The target is a DUF3263 domain-containing protein from Actinomycetota.

Target sequence: MVNLEESSHQKLNQRDRDILEFEQSWWEAEIPKDQGVRERFQLTESEYAAALDELIASDEALAAEPLLVRRLRRLRDRRRQQHSARRTADQEVAQ

Starting minibinder sequence: SRFRAFRERARAELAAAGSGANPESRDDIEHLLNILRRTDALPHPPVEFQDELVIGIDELLKQLQ

The predicted pose of the binder on its target:
């Protein structure tokens, strides 16, 4: 029988931990980040982005790597704002 | 070198906080400053990543006050 107490200290699986480790260290490799993602995880850029967004939204990831996760959330939010600003500018030009 | 002046200011603020500063925040600031320094030495520094490091360092420095 699995209950909430037992599953609470098993919420980050190995794949999630590997993603967090990659985000800490990808800049050291001197190869494009998306190449590192393909080689290590066999994911497309969009698949990795979705997995990363889901992971950094979790309380478990924040508890495990608070500095990293807060930084990744700020980067995600900045990129979303840049995307929204670009789309608004395009709509204004079309008018 | 792009962030050398920022790193020098941050280290001066860290030193001015003295021995009464929160040791967790001090360790975190040192860690992020080290990453900022190492990335600044790369031939193609990851600027968006570095900008977020700067924000994180500034937030932690405010917690020392």
């Amino acid at each position: 029988m699995v209950n909430l107490e037992e599953s609470s200290h098993q919420k980050l699986n190995q794949r999630d931990r590997d993603i967090l480790e990659f985000e800490q260290s990808w800049w050291e490799a001197e190869i494009p980040k998306d190449q590192g993602v393909r080689e290590r995880f066999q994911l497309t850029e969009s698949e990795y982005a979705a997995a990363l967004d889901e992971l950094i939204a979790s309380d478990e990831a924040l508890a495990a790597e608070p500095l990293l996760v807060r930084r990744l959330r700020r980067l995600r939010d900045r990129r979303r704002q840049q995307h929204s600003a670009r789309r608004t500018a395009d709509q204004e030009v079309a008018q | 070198s792009r962030f050398r002046a920022f790193r020098e200011r941050a280290r001066a603020e860290l030193a001015a906080a003295g021995s009464g500063a929160n040791p967790e925040s001090r360790d975190d600031i040192e860690h992020l400053l080290n990453i900022l320094r190492r990335t600044d030495a790369l031939p193609h520094p990851p600027v968006e990543f570095q900008d977020e490091l700067v924000i994180g360092i500034d937030e932690l420095l405010k917690q020392l006050q």

All structures and effects on binding described here come from computation, and none has been measured.

The first mutant carries two substitutions in the binder's third helix, F49H and E52R, and its predicted affinity is far lower. In the starting design, Phe49 rests against target Trp27 and Arg71, while Glu52 forms salt bridges with target Arg74 and Arg78. The mutant cannot be placed reliably on the target. Putting a positive charge among arginines and making an aromatic contact more polar are both plausible causes, but their effects cannot be separated.

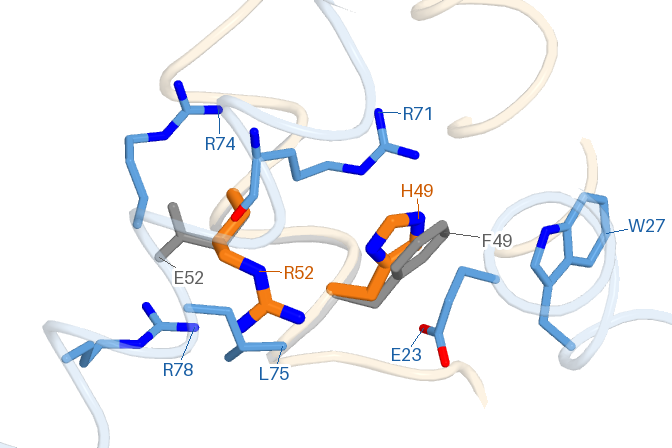
E52R and F49H laid onto the earlier pose near target Trp27, Arg71, Arg74 and Arg78, with old side chains gray, new ones orange and target residues blue. Each close-up shows one of several predicted models, with close polar atoms joined by dashes; only those that persist from model to model count as bonds in the text.

E59Q, further along the same helix, is predicted to be harmless. The salt bridge from binder Glu59 to target Arg74 becomes a hydrogen bond from glutamine, suggesting that a neutral polar partner suffices here. With nothing gained, the starting design remains the running best.

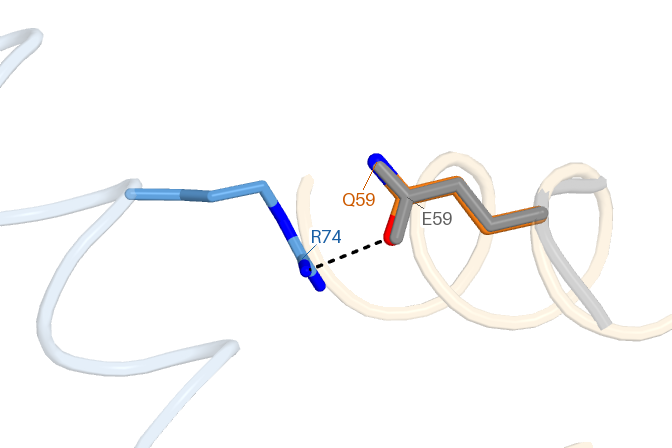
E59Q beside target Arg74.

With H44N and D51E together, predicted affinity increases. Binder position 44 lies in a loop and has no lasting contact before or after. In the third helix, Asp51 only grazes target Arg78, whereas Glu51, longer by one methylene, lies against it and forms a salt bridge. The extra reach is a likely explanation, although neither substitution is tested alone. Both are carried forward in the new running best.

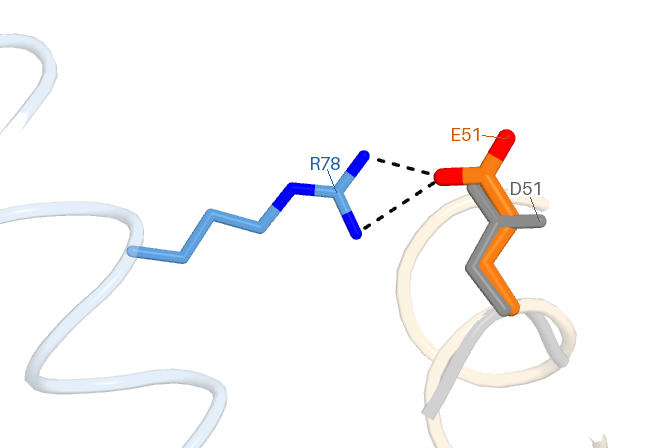
D51E beside target Arg78.

The pair L42A and L53Y is predicted to be very harmful. Binder Leu42, in the loop after the second helix, had touched target Glu30, and Leu53 in the third helix had touched target Arg71. No dependable pose emerges for the mutant. Alanine may remove useful surface, or tyrosine may crowd a space suited to leucine.

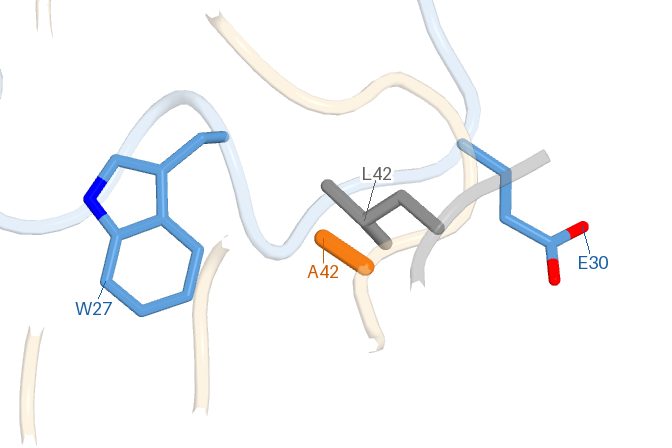
L42A with target Trp27 and Glu30.

Combining I55L with E59K sharply decreases predicted affinity. Both third-helix positions face target Arg74. Leucine keeps little of the contact that isoleucine made, and lysine replaces a salt bridge with a positive charge close to the arginine. Since glutamine is tolerated at binder position 59, repulsion or the altered shape at 55 seems a likelier cause than the missing bridge alone.

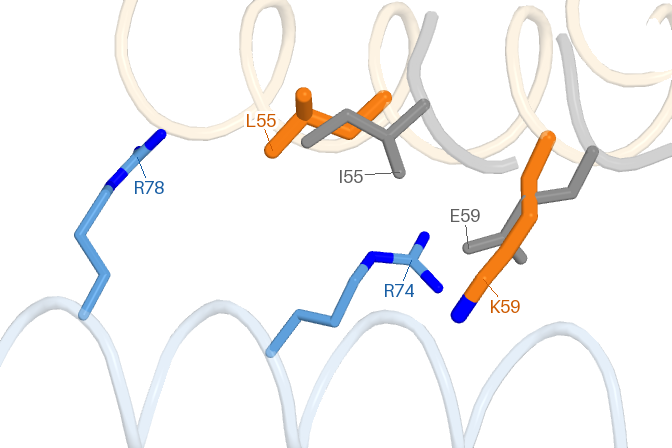
I55L and E59K near target Arg74 and Arg78.

D28W, in the binder's second helix, gives a much lower predicted affinity. Asp28 had leaned on target Leu67, and tryptophan spreads across Leu67, Arg70, Arg71 and Arg74. The binder shifts, however, and its Ile35 leaves target Trp27 while its Glu48 leaves target Leu75 and Arg78. The large ring appears to win local contact at the expense of the overall fit.

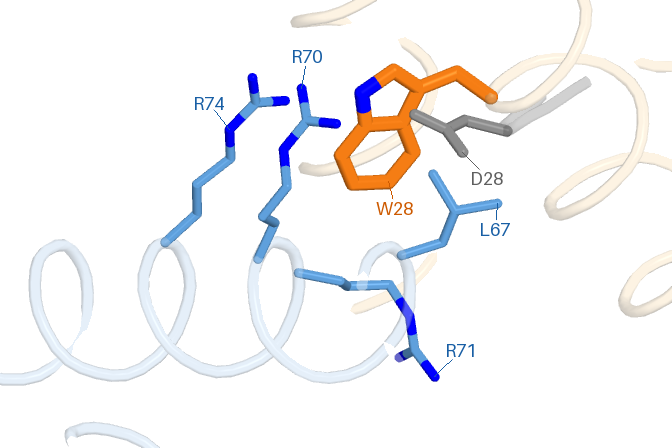
D28W among target Leu67, Arg70, Arg71 and Arg74, with the old binder laid onto the new pose.

For the mutant bearing E51L and E59Q, predicted affinity is lower. Binder Leu51 has no steady contact where glutamate had bridged to target Arg78, and Gln59 scarcely reaches target Arg74. Because E59Q alone is predicted to be harmless in the starting design, suspicion falls on position 51, though losing both acids may matter more than losing either.

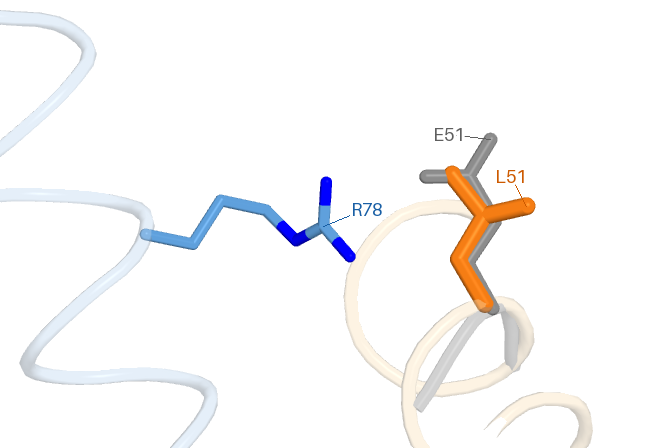
E51L beside target Arg78.

T39F, in the second helix, is predicted to be strongly harmful. Threonine and phenylalanine both meet target Trp27, but in the mutant, binder Leu42 parts from target Glu30 and binder Glu48 loses a salt bridge to target Arg78. Aromatic rings often pair well, yet this one may be too bulky to let the surrounding interface settle.

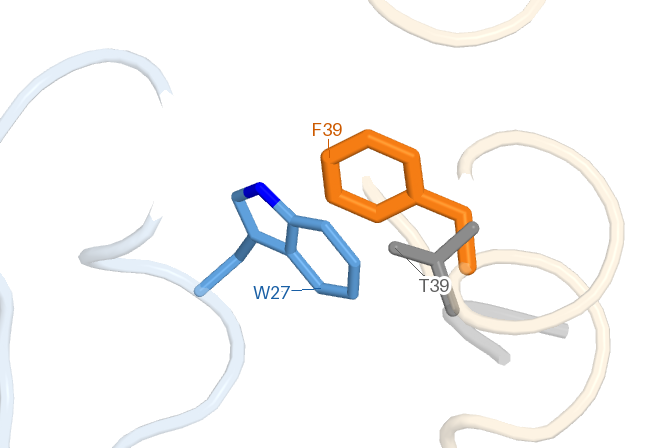
T39F against target Trp27.

When D28N is paired with L53F, predicted affinity decreases. Binder Asn28 only brushes target Leu67, and Phe53 fails to keep leucine's contact with target Arg71. The pose shifts, giving binder Glu24 a salt bridge to target Arg70 but pulling binder Glu48 from target Leu75 and Arg78. Either substitution could be responsible, although the result echoes the earlier mutant with an aromatic ring at position 53.

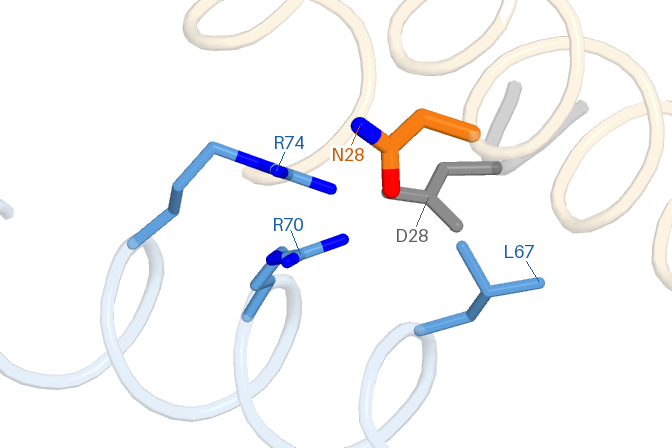
D28N near target Leu67, Arg70 and Arg74, with the old binder laid onto the new pose.

N22H leaves predicted affinity about the same. Neither asparagine nor histidine at this binder loop position engages the target steadily, which fits the lack of effect. The substitution is not kept.

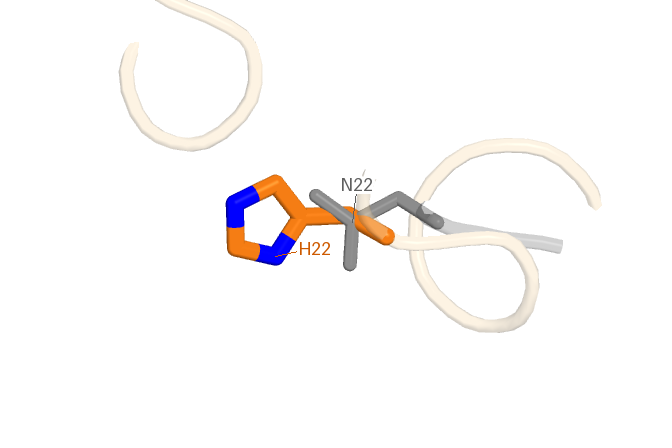
N22H, with no target residue close enough to be drawn.

The second-helix substitution R38M is predicted to be harmful. Binder Arg38 does two jobs, lying against target Trp27 and forming a salt bridge with target Glu28. Methionine preserves the contact with the ring but has no charge to offer, so the lost bridge probably contributes to the decline.

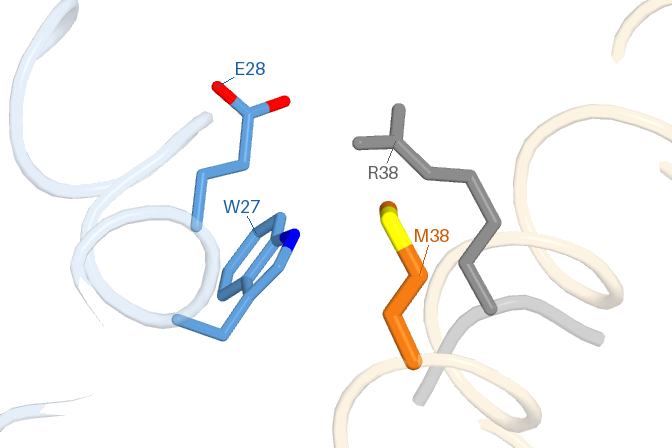
R38M with target Trp27 and Glu28.

With R38A at the same position, predicted affinity is far lower than that of the running best. Alanine holds on to neither Trp27 nor Glu28 of the target. Set beside the milder result for methionine, this suggests that arginine's long side chain and its charged tip each contribute.

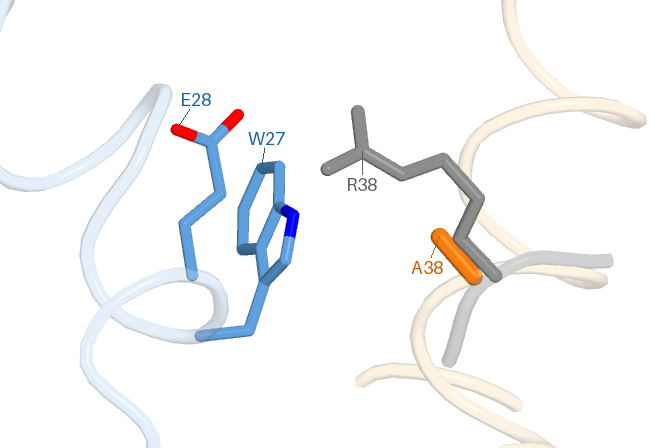
R38A with target Trp27 and Glu28.

I35L, about one helical turn away, increases predicted affinity. Leucine touches target Trp27 as isoleucine did, but its branch sits further from the backbone, and the binder settles into a different pose. Binder Glu24 now lies against target Arg70, and binder Asp28 leaves target Leu67 to form a salt bridge with Arg70 and touch Arg74. Some loop contacts with target Trp26 and Glu30 are given up. The benefit may come from this better pairing of acids with arginines. The mutant becomes the running best.

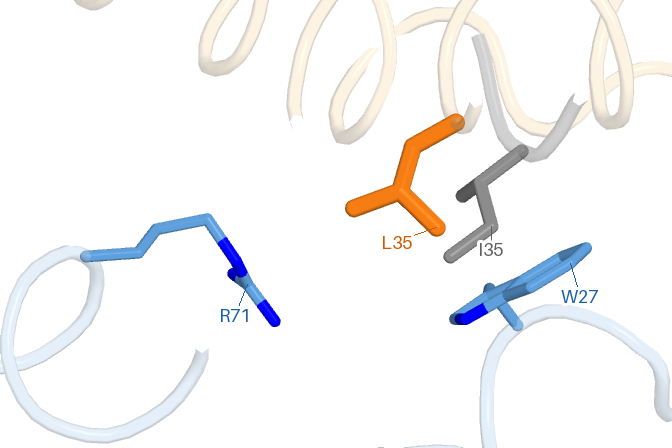
I35L with target Trp27 and Arg71.

On this new background, N22D is predicted to be harmless. The binder's loop residue again makes no stable contact with the target. Contacts elsewhere come and go with no evident net effect, and Asn22 stays.

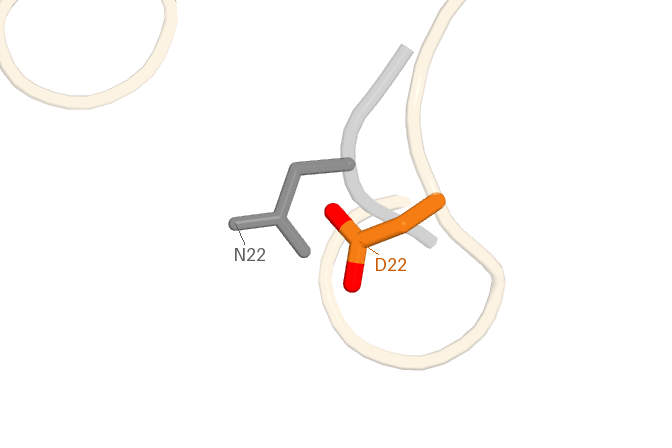
N22D, with no target residue near enough to be shown.

G56S, in the third helix, lowers predicted affinity. Glycine had only a marginal contact with target Arg78, and serine adds a hydrogen bond to target Arg74. Meanwhile binder Leu35 and Arg38 come away from target Trp27, and binder Lys62 approaches the like-charged target Arg78. Even a small added side chain seems to disturb more than its hydrogen bond repays.

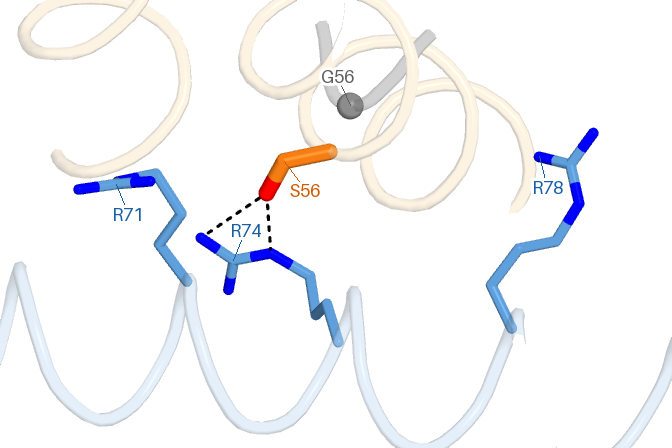
G56S near target Arg71, Arg74 and Arg78.

After the second-helix substitution E24W, predicted affinity decreases steeply. Binder Glu24 had lain along target Arg70 and paired with its charge, whereas tryptophan hardly meets it. Binder Asp28 also loses its salt bridge to target Arg74. Tryptophan can stack on arginine, but this site appears to favor a carboxylate.

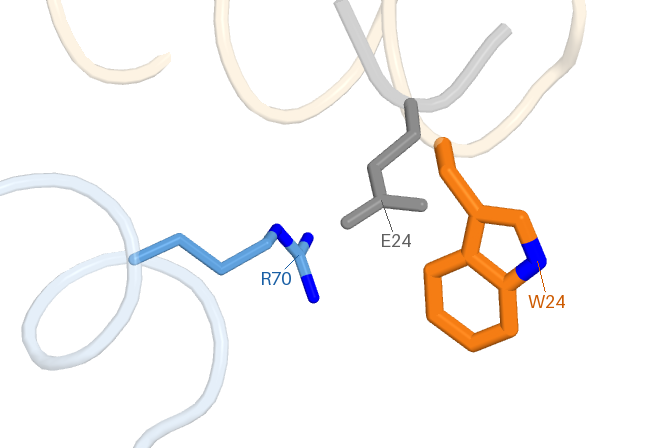
E24W beside target Arg70.

Together, L42R and F49V are predicted to be very harmful. In the binder's loop, Arg42 keeps leucine's contact with target Trp27 and adds a salt bridge to Glu30 and a hydrogen bond to the backbone of Glu28. Binder Val49, however, reaches only target Trp26, where phenylalanine also covered Trp27 and Arg71, and binder Asp28 loses its bridge to target Arg70. Removing the ring may outweigh the new polar contacts, though neither substitution is isolated.

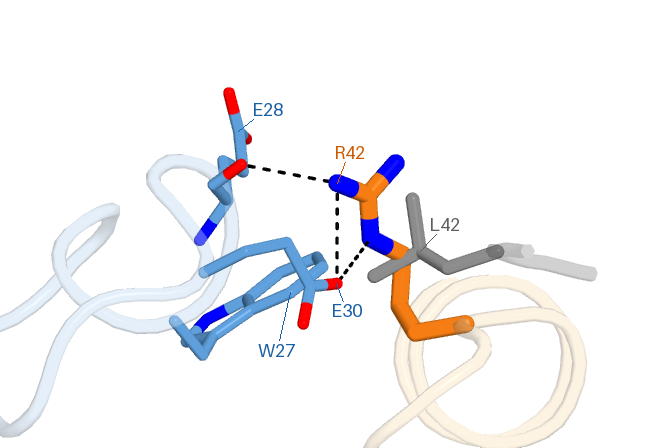
L42R with target Trp27, Glu28 and Glu30.

The mutant with I55E and L60S, both in the third helix, shows little change in predicted affinity. Binder Glu55 retains isoleucine's contact with target Arg78 and adds a salt bridge, while Ser60 gives up most of leucine's contact with target Arg74. A gain and a loss may cancel, or both may be small. Neither substitution is carried forward.

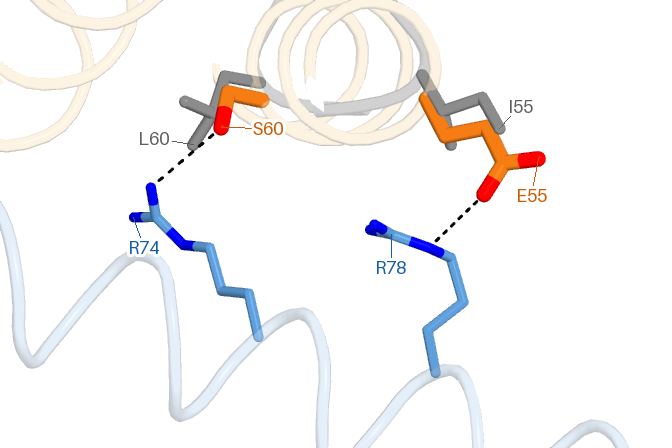
I55E and L60S near target Arg74 and Arg78.

The best design overall carries I35L, H44N and D51E, and its predicted affinity is far higher than that of the starting design, with a confidently modelled interface.

Its sequence is: SRFRAFRERARAELAAAGSGANPESRDDIEHLLNLLRRTDALPNPPVEFQEELVIGIDELLKQLQ

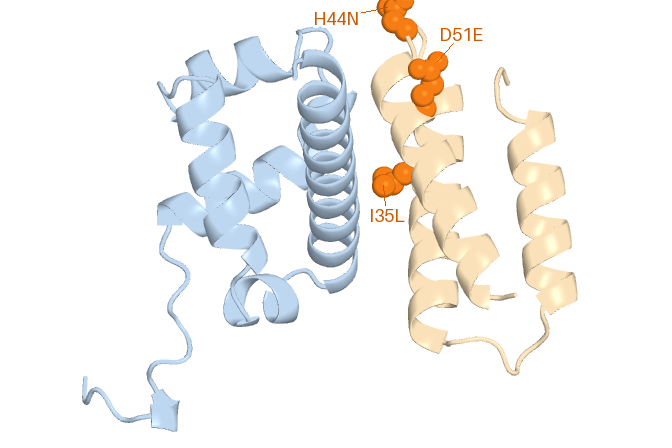
The whole final complex, with the target pale blue, the binder pale orange and the side chains that differ from the start as orange spheres.

The predictions favor a binder that covers the target's Trp26 and Trp27 with closely fitting side chains. Binder Leu35, Arg38, Thr39, Leu42 and Phe49 gather around target Trp27. Position 35 prefers leucine to isoleucine, position 39 prefers compact threonine to phenylalanine, and position 38 wants a long, positive side chain that also reaches target Glu28. Phenylalanine at 49 and leucine at 53 look worth keeping, although that evidence comes only from paired substitutions.

Along the target's arginine-rich helix, the predictions favor acids. In the best design, binder Glu24 pairs with target Arg70, Asp28 with Arg70 and Arg74, and Glu59 with Arg78. Glutamate also appears suitable at binder positions 51 and 52, again on evidence from paired substitutions. Binder His31, Leu32, Ile55 and Leu60 complete the surface against target Leu67, Arg71, Arg78 and Arg74, respectively.

The changes to avoid are large aromatics at binder positions 24, 28 and 39, serine in place of Gly56, and probably positive charges at 52 or 59. An added local contact is no assurance of higher predicted affinity, especially when it draws the binder away from the target's tryptophans or arginines.